The target was 3-hydroxyacyl-[acyl-carrier-protein] dehydratase FabZ, from the Terrabacteria group.

Target sequence: MQYNSNEIMDIIPHRYPFLLVDKIVEIEEGHYAKGIKNISISDAVFQGHFPDNHVYPGVLIVETMAQVGAVAILSTEDNKGKTAYFTSIKSARFLKMVKPGDTLEITSTLKSQKLNIGFASCEAYVEGELVCKAEISFAIGE

Starting minibinder sequence: SERRRRRRRRRLLRRFLALMAMLAQRQMKAFEEAAEANADDDDDDDDDDDGPGGYELSEADFQAYQQMYQAMIAAQ

The two are predicted to dock like this:
């Protein structure tokens, strides 16, 4: 099952310029999602990288991971119409720099949920190589 | 007023992009330091947490991002 960007907007509240995930290419509702983020030289974040070092900020990779996870969480009937708030990072490690022209393949797997607090394990790949691992927490609310 | 709101959003966006540039430069520096350390040292006893090198996002840097993100959302 796939979701394009318009379908993602029906599930999570993020909008330009903060909606980062381009599409969902695989989803198991409430458990797992795989998403795509293309890194373009036209991204506004590269305006501040004069002119020889275009590296995508790692914090935005983790934000994209959280959006992929939010699609998985909020796609269930139990959570429809709710909001997921990205609350903290337990860990975020970056193994390779990400640059314009790269396509991020991101998986976010929901590990556990305790009341309204949940945890996800996230990975990002570029051309089959791991570039980022993160463990994040989120809160589900109205 | 609309004009005042637009000026505030532009100011916040500039600050956000400056923070992103600073975080990217810190990331690059961390990768450079890791590459230099690996060239002189192959001791593995510190590597229980998923292998060599790289960059780890600090809680302080994440909180700086969160504060700026919240300010930008509030200004929309």
């Amino acid at each position: 099952m796939q979701y394009n960007s318009n379908e993602i907007m029906d599930i999570i509240p993020h909008r330009y310029p903060f909606l980062l995930v381009d599409k969902i290419v695989e989803i198991e509702e409430g458990h797992y999602a795989k998403g795509i983020k293309n890194i373009s030289i036209s991204d506004a974040v590269f305006q501040g990288h004069f002119p020889d070092n275009h590296v995508y900020p790692g914090v935005l990779i983790v934000e994209t991971m959280a959006q992929v996870g939010a699609v998985a969480i909020l796609s269930t009937e139990d959570n429809k119409g709710k909001t997921a708030y990205f609350t903290s990072i337990k860990s975020a490690r970056f193994l390779k720099m990400v640059k314009p022209g790269d396509t991020l393949e991101i998986t976010s797997t929901l590990k556990s949920q305790k009341l309204n607090i949940g945890f996800a394990s996230c990975e990002a790949y570029v051309e089959g190589e791991l570039v980022c691992k993160a463990e994040i927490s989120f809160a589900i609310g109205e | 007023s609309e004009r005042r709101r637009r000026r505030r959003r532009r100011r916040l966006l500039r600050r956000f992009l400056a923070l992103m540039a600073m975080l990217a430069q810190r990331q690059m520096k961390a990768f450079e330091e890791a590459a230099e350390a690996n060239a002189d040292d192959d001791d593995d006893d510190d590597d229980d947490d998923d292998g060599p090198g790289g960059y780890e996002l600090s809680e302080a840097d994440f909180q700086a991002y969160q504060q700026m993100y919240q300010a930008m959302i509030a200004a929309q």

All structures and binding effects described here were inferred by computation, not measured.

The first candidate changed the binder's alanine 21 to glutamate, in the first helix, where the alanine only grazed target Gly48 and His49. Predicted binding was unchanged. Glu21 lay against target His49 and Phe50, but burying part of a charged side chain may have cost as much as it gained. The mutation was not kept.

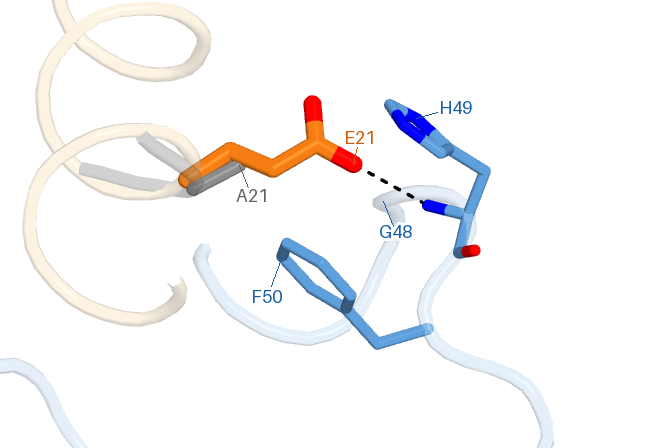
Alanine 21 to glutamate near target Gly48, His49 and Phe50, with the old side chain gray, the new one orange and target residues blue. Here and below, any dashes link polar atoms that lie close in one sampled model; the text goes by what most predictions agree on, which may be fewer bonds.

In the binder's second helix, Ile73 rested on target Phe18. Mutating isoleucine 73 to methionine made no appreciable difference to predicted binding. Met73 met the same ring, which suggested that either hydrophobic side chain could cover it. The parent sequence retained isoleucine.

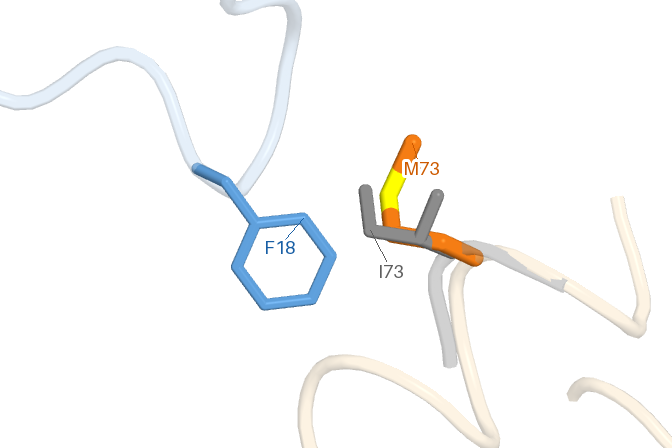
Isoleucine 73 to methionine beside target Phe18.

The next mutation was leucine 57 to tyrosine, in the loop after the binder's short strand. Leu57 contacted target Val59 and Ala92 and formed a backbone hydrogen bond with Ala92. This candidate was expected to be a much weaker binder and was dropped. The complex could not be modelled reliably, so its contacts were uncertain, but a rigid, polar-tipped ring plausibly fitted poorly in a hydrophobic space suited to leucine.

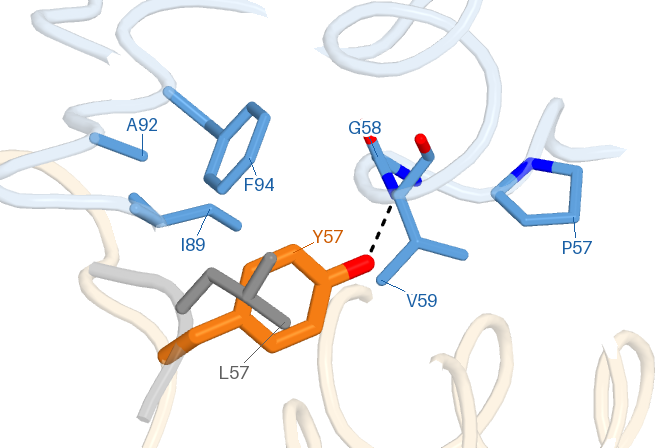
Leucine 57 to tyrosine among target Pro57, Gly58, Val59, Ile89, Ala92 and Phe94.

Binder Phe62, in the second helix, lay across target Phe86, Ser88 and Ile89. Changing phenylalanine 62 to leucine was computed to be highly unfavorable. Leu62 reached only Ile89, and binder Gln66 lost its hydrogen bond to the backbone of target Phe86. A broad, flat ring was probably needed to cover this strand, and the phenylalanine stayed.

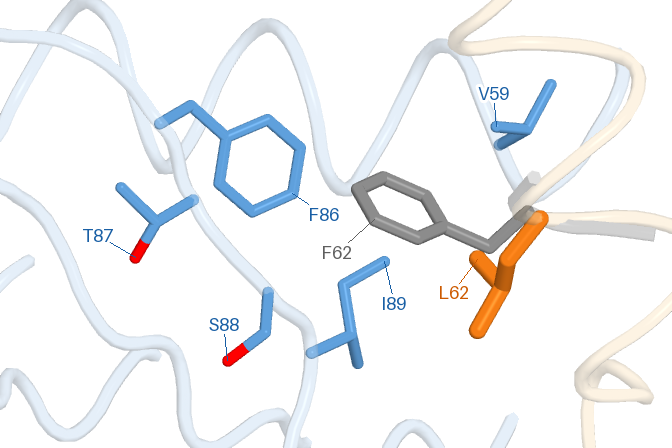
Phenylalanine 62 to leucine with target Val59, Phe86, Thr87, Ser88 and Ile89.

Another candidate took glutamine 27 to asparagine in the binder's first helix, where the glutamine hydrogen-bonded to the backbone of target Gly58. Predicted binding was much weaker, and the mutation was discarded. No dependable arrangement of the two chains emerged. Asparagine offers the same amide on a side chain one carbon shorter, so inadequate reach was a possible cause.

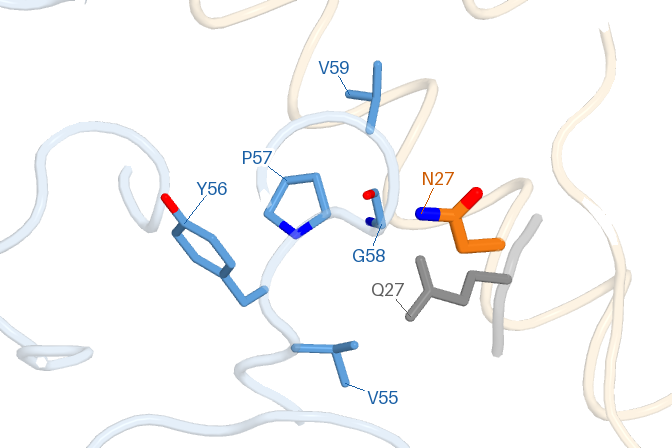
Glutamine 27 to asparagine near target Val55, Tyr56, Pro57, Gly58 and Val59.

One helical turn further on, binder Phe31 nestled against target Phe94, Leu95, Lys96 and Met97. With the mutation of phenylalanine 31 to tyrosine, predicted binding was reduced. Tyr31 kept those neighbors and added hydrogen bonds to the backbone of Phe94 and Lys96, while binder Leu57 lost its nonpolar contact with target Ala92. Accommodating the hydroxyl may have disturbed the fit more than the new bonds repaid. The parent sequence was left as it was.

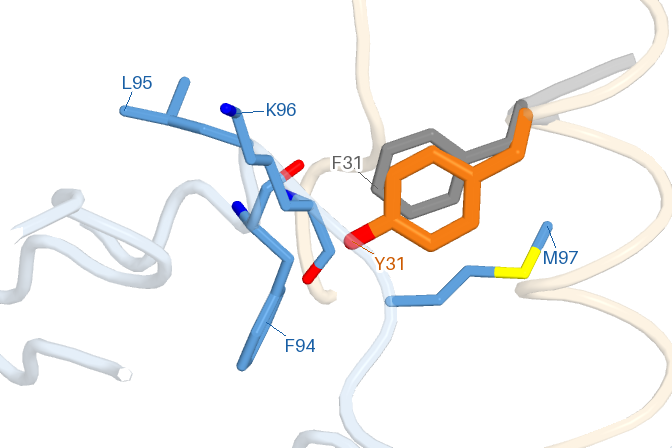
Phenylalanine 31 to tyrosine against target Phe94, Leu95, Lys96 and Met97.

The mutation of glycine 53 to proline fell in the loop leading into the binder's strand, where the glycine had only marginal contact with target Arg93. Predicted binding was improved, and this candidate became the parent sequence. Pro53 was just as marginal a contact, so the interface offered no direct explanation. Proline restricts the backbone, and it may have helped hold the strand ready to pair with the target.

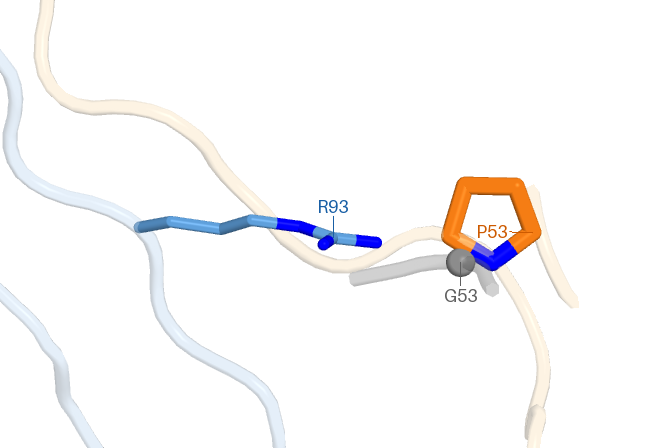
Glycine 53 to proline near target Arg93.

In the same binder loop, Gly51 had no lasting contact with the target. Changing glycine 51 to aspartate was computed to be unfavorable, so it was not carried forward. Asp51 found no consistent partner either, although binder Pro52 now touched target Leu95. The contacts did not account for the loss. The loop may have needed glycine's freedom to bend, or been strained by more negative charge after a long run of aspartates.

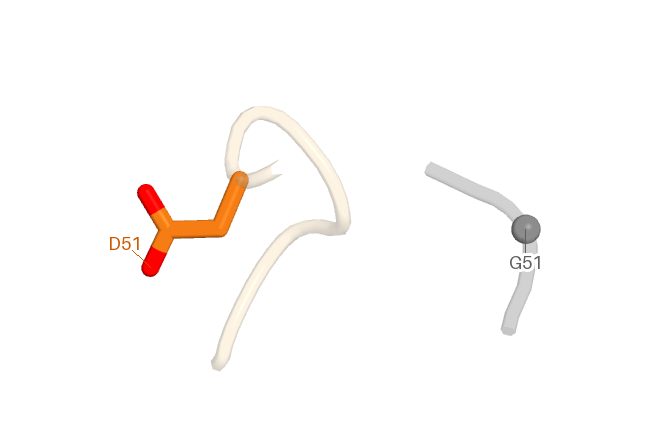
Glycine 51 to aspartate, with the old binder superimposed on the new pose and no target residue close enough to show.

Tyr55, in the binder's strand, leaned on target Phe94 and paired with it through a backbone hydrogen bond. The candidate carrying tyrosine 55 to phenylalanine was expected to be a far weaker binder and was set aside. Phe55 preserved both interactions, but binder Gln27 lost a hydrogen bond that the parent sequence made to the backbone of target Tyr56, and binder Leu57 lost nonpolar contact with target Ala92. The hydroxyl may therefore have helped position nearby binder residues, though it had no evident target partner itself.

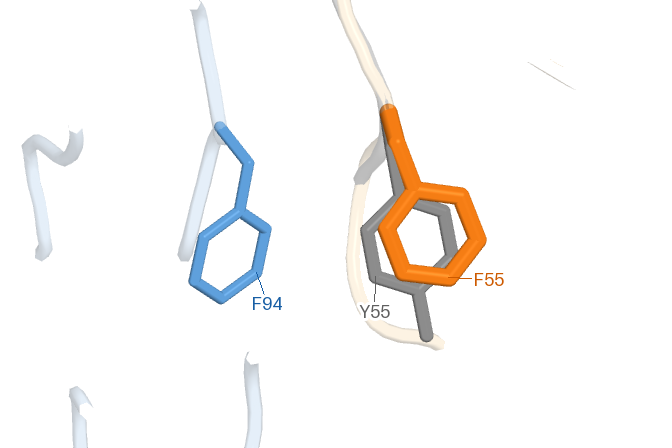
Tyrosine 55 to phenylalanine beside target Phe94.

Position 27 of the binder was revisited with glutamine 27 to aspartate. In the parent sequence, the glutamine bonded to the backbone of target Tyr56 and Gly58. Predicted binding was sharply reduced. Asp27 held only the bond to Gly58, and along the same helix Leu17 and Leu23 came away from target Val45 and Val59, respectively. Aspartate is as short as asparagine and normally cannot donate a hydrogen bond, so the site appeared to require a full-length amide. Glutamine was retained.

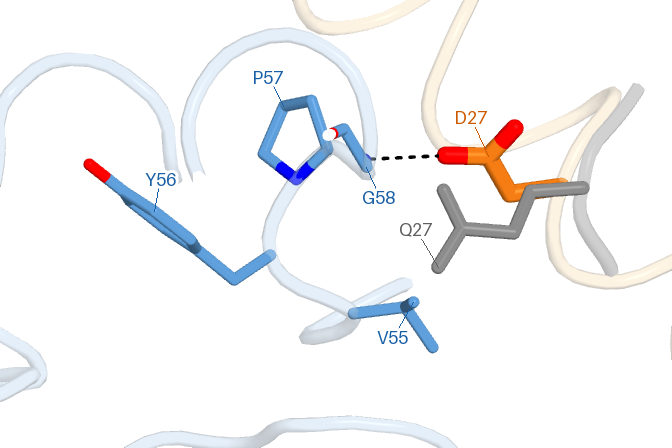
Glutamine 27 to aspartate near target Val55, Tyr56, Pro57 and Gly58.

The following candidate changed leucine 57 to methionine. This binder loop residue now sat among target Val59, Ile89 and Ala92, with its backbone bonded to Ala92. The mutation was computed to be strongly unfavorable and was not adopted. Met57 kept these contacts and also reached target Val62 and Phe94, but binder Gln27 lost its bond to target Tyr56. Together with the tyrosine result, this suggested that leucine's compact, branched shape mattered more than touching additional residues.

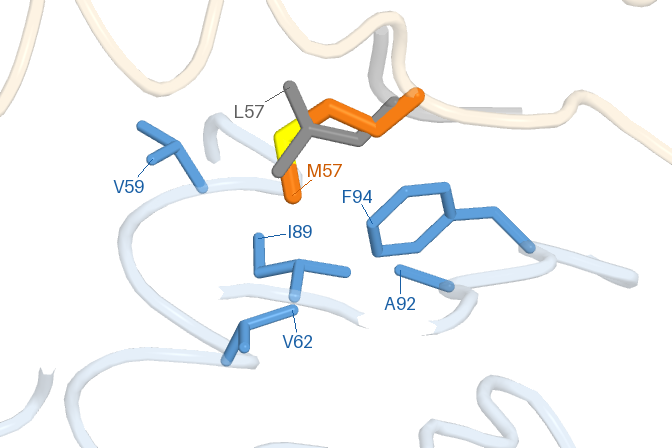
Leucine 57 to methionine among target Val59, Val62, Ile89, Ala92 and Phe94.

Phenylalanine 31 to tyrosine was tried again, now in the parent sequence containing Pro53, where the first-helix ring still contacted target Phe94 through Met97. Predicted binding was far weaker. This time Tyr31 touched only Met97, and binder Leu23, Gln27 and Leu57 lost contacts with target Val59, Tyr56 and Ala92, respectively. In both backgrounds the hydroxyl seemed hard to accommodate without shifting the surrounding interface, and phenylalanine remained.

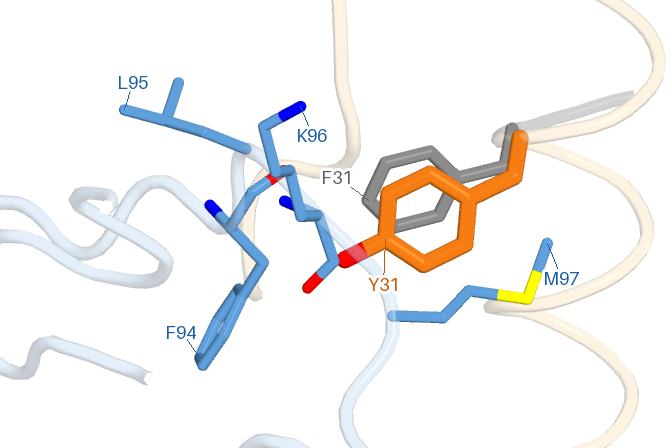
Phenylalanine 31 to tyrosine in the Pro53 background, with target Phe94, Leu95, Lys96 and Met97.

Binder Ser58, in the loop before the second helix, just brushed target Ile89. After mutation of serine 58 to threonine, predicted binding was essentially the same. Thr58 was equally peripheral, so its extra methyl group probably had little to engage. Serine stayed in the parent sequence.

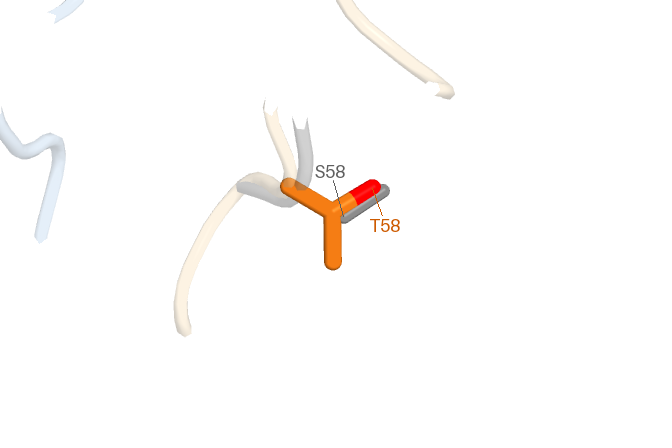
Serine 58 to threonine, with no target residue near enough to show.

In the binder's second helix, Tyr69 rested against target Phe18. Mutating tyrosine 69 to phenylalanine gave a candidate expected to be a weaker binder, which was not kept. Phe69 still contacted Phe18, as did binder Gln76, so lost packing was not the explanation. With target His14 and Glu63 close by, the position may have preferred a side chain with a polar tip.

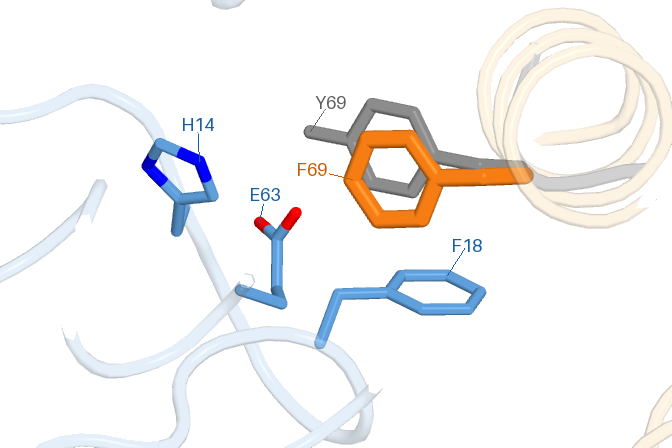
Tyrosine 69 to phenylalanine near target His14, Phe18 and Glu63.

Next came phenylalanine 62 to glutamine, at the second-helix position whose ring spanned target Phe86, Thr87, Ser88 and Ile89. Predicted binding was greatly reduced, and the parent sequence stood. Like leucine before it, Gln62 touched only Ile89. Binder Tyr69 gained a hydrogen bond to target His14, but binder Gln27 and Leu57 both lost contacts. Neither a nonpolar nor a polar replacement seemed able to supply the breadth of the aromatic ring.

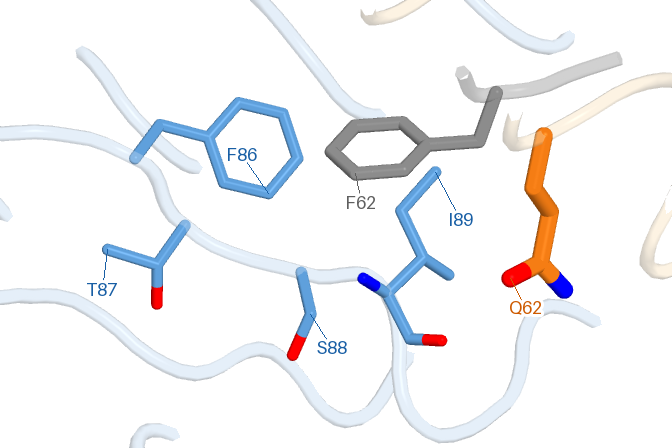
Phenylalanine 62 to glutamine along target Phe86, Thr87, Ser88 and Ile89.

The binder's contact with target Phe18 was altered again by tyrosine 69 to lysine. Predicted binding was stronger, and the candidate became the new parent sequence. Lys69 still lay against Phe18 and also formed a salt bridge with target Glu63. Its hydrocarbon stem likely took over the ring's packing role while its amine answered the nearby negative charge, consistent with the poorer result for the wholly nonpolar phenylalanine.

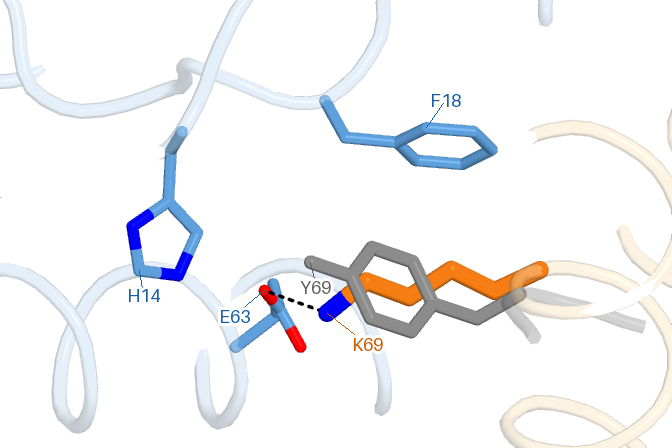
Tyrosine 69 to lysine near target His14, Phe18 and Glu63.

Asp49, in the binder's acidic loop, made no persistent contact with the target. Changing aspartate 49 to asparagine left predicted binding unchanged. Asn49 was likewise unengaged, and a new contact between binder Ala21 and target Phe50 brought no evident benefit. The charge at this position appeared to matter little, and the mutation was not retained.

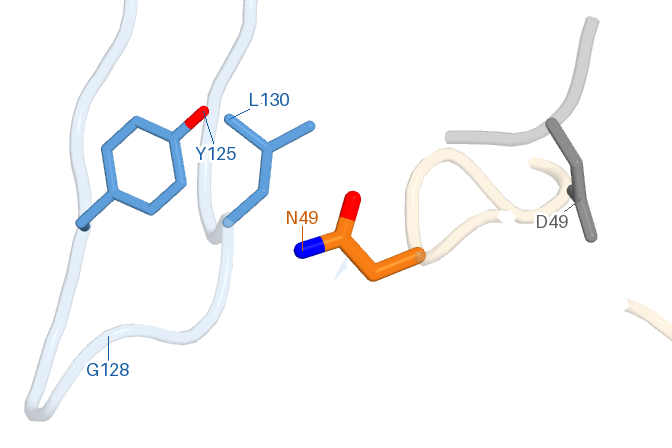
Aspartate 49 to asparagine near target Tyr125, Gly128 and Leu130, with the old binder superimposed on the new pose.

Its neighbor in the binder loop, Asp50, touched target Leu130 and formed a salt bridge with target Lys133. The mutation of aspartate 50 to glutamate was computed to be neutral. Glu50 gave up those contacts and paired with target Arg93 instead, apparently exchanging one salt bridge for a comparable one. The parent sequence kept aspartate.

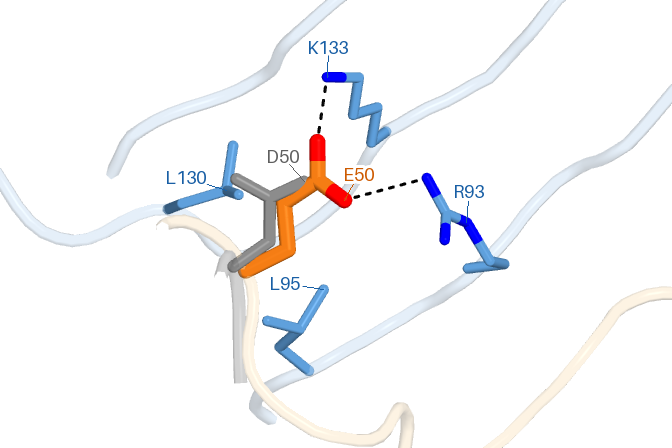
Aspartate 50 to glutamate with target Arg93, Leu95, Leu130 and Lys133.

The best design overall combined glycine 53 to proline with tyrosine 69 to lysine. It was expected to be a much stronger binder than the starting sequence, and its interface was modelled with confidence.

Final sequence: SERRRRRRRRRLLRRFLALMAMLAQRQMKAFEEAAEANADDDDDDDDDDDGPPGYELSEADFQAYQQMKQAMIAAQ

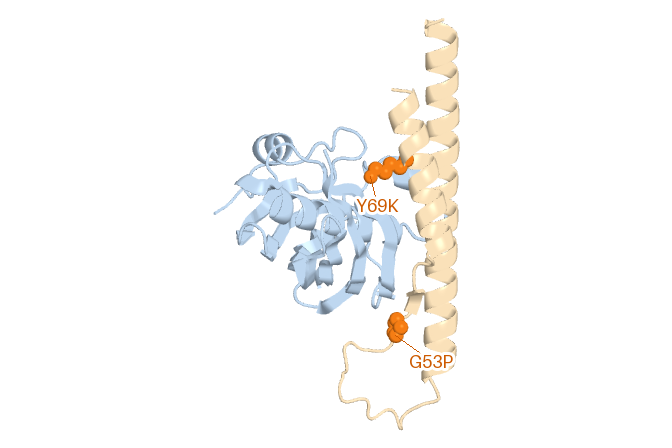
The whole final complex, with the target pale blue, the binder pale orange and the side chains that differ from the start as orange spheres.

Taken together, the predictions favored a binder with closely fitted hydrophobic side chains and a few well-placed polar groups. In the first helix, that meant a glutamine at 27, long enough to reach the backbone of target Tyr56 and Gly58, and a phenylalanine at 31 against target Phe94 through Met97. Binder Leu17, Met20 and Leu23 covered the patch around target Val45 and Val59, though they were never varied. In and just after the strand, the predictions favored tyrosine at 55 and leucine at 57, backbone-bonded to target Phe94 and Ala92, preceded by glycine at 51 and proline at 53. In the second helix, they favored an aromatic ring at 62 across target Phe86 through Ile89, and a lysine at 69 serving both target Phe18 and Glu63.

The mutations to avoid, by these predictions, were shortening binder residue 27, adding a hydroxyl at 31, removing one at 55 or 69, lengthening or enlarging 57, replacing the ring at 62, and placing aspartate at 51. Positions 21, 49, 50, 58 and 73 tolerated the substitutions tried, without a predicted gain.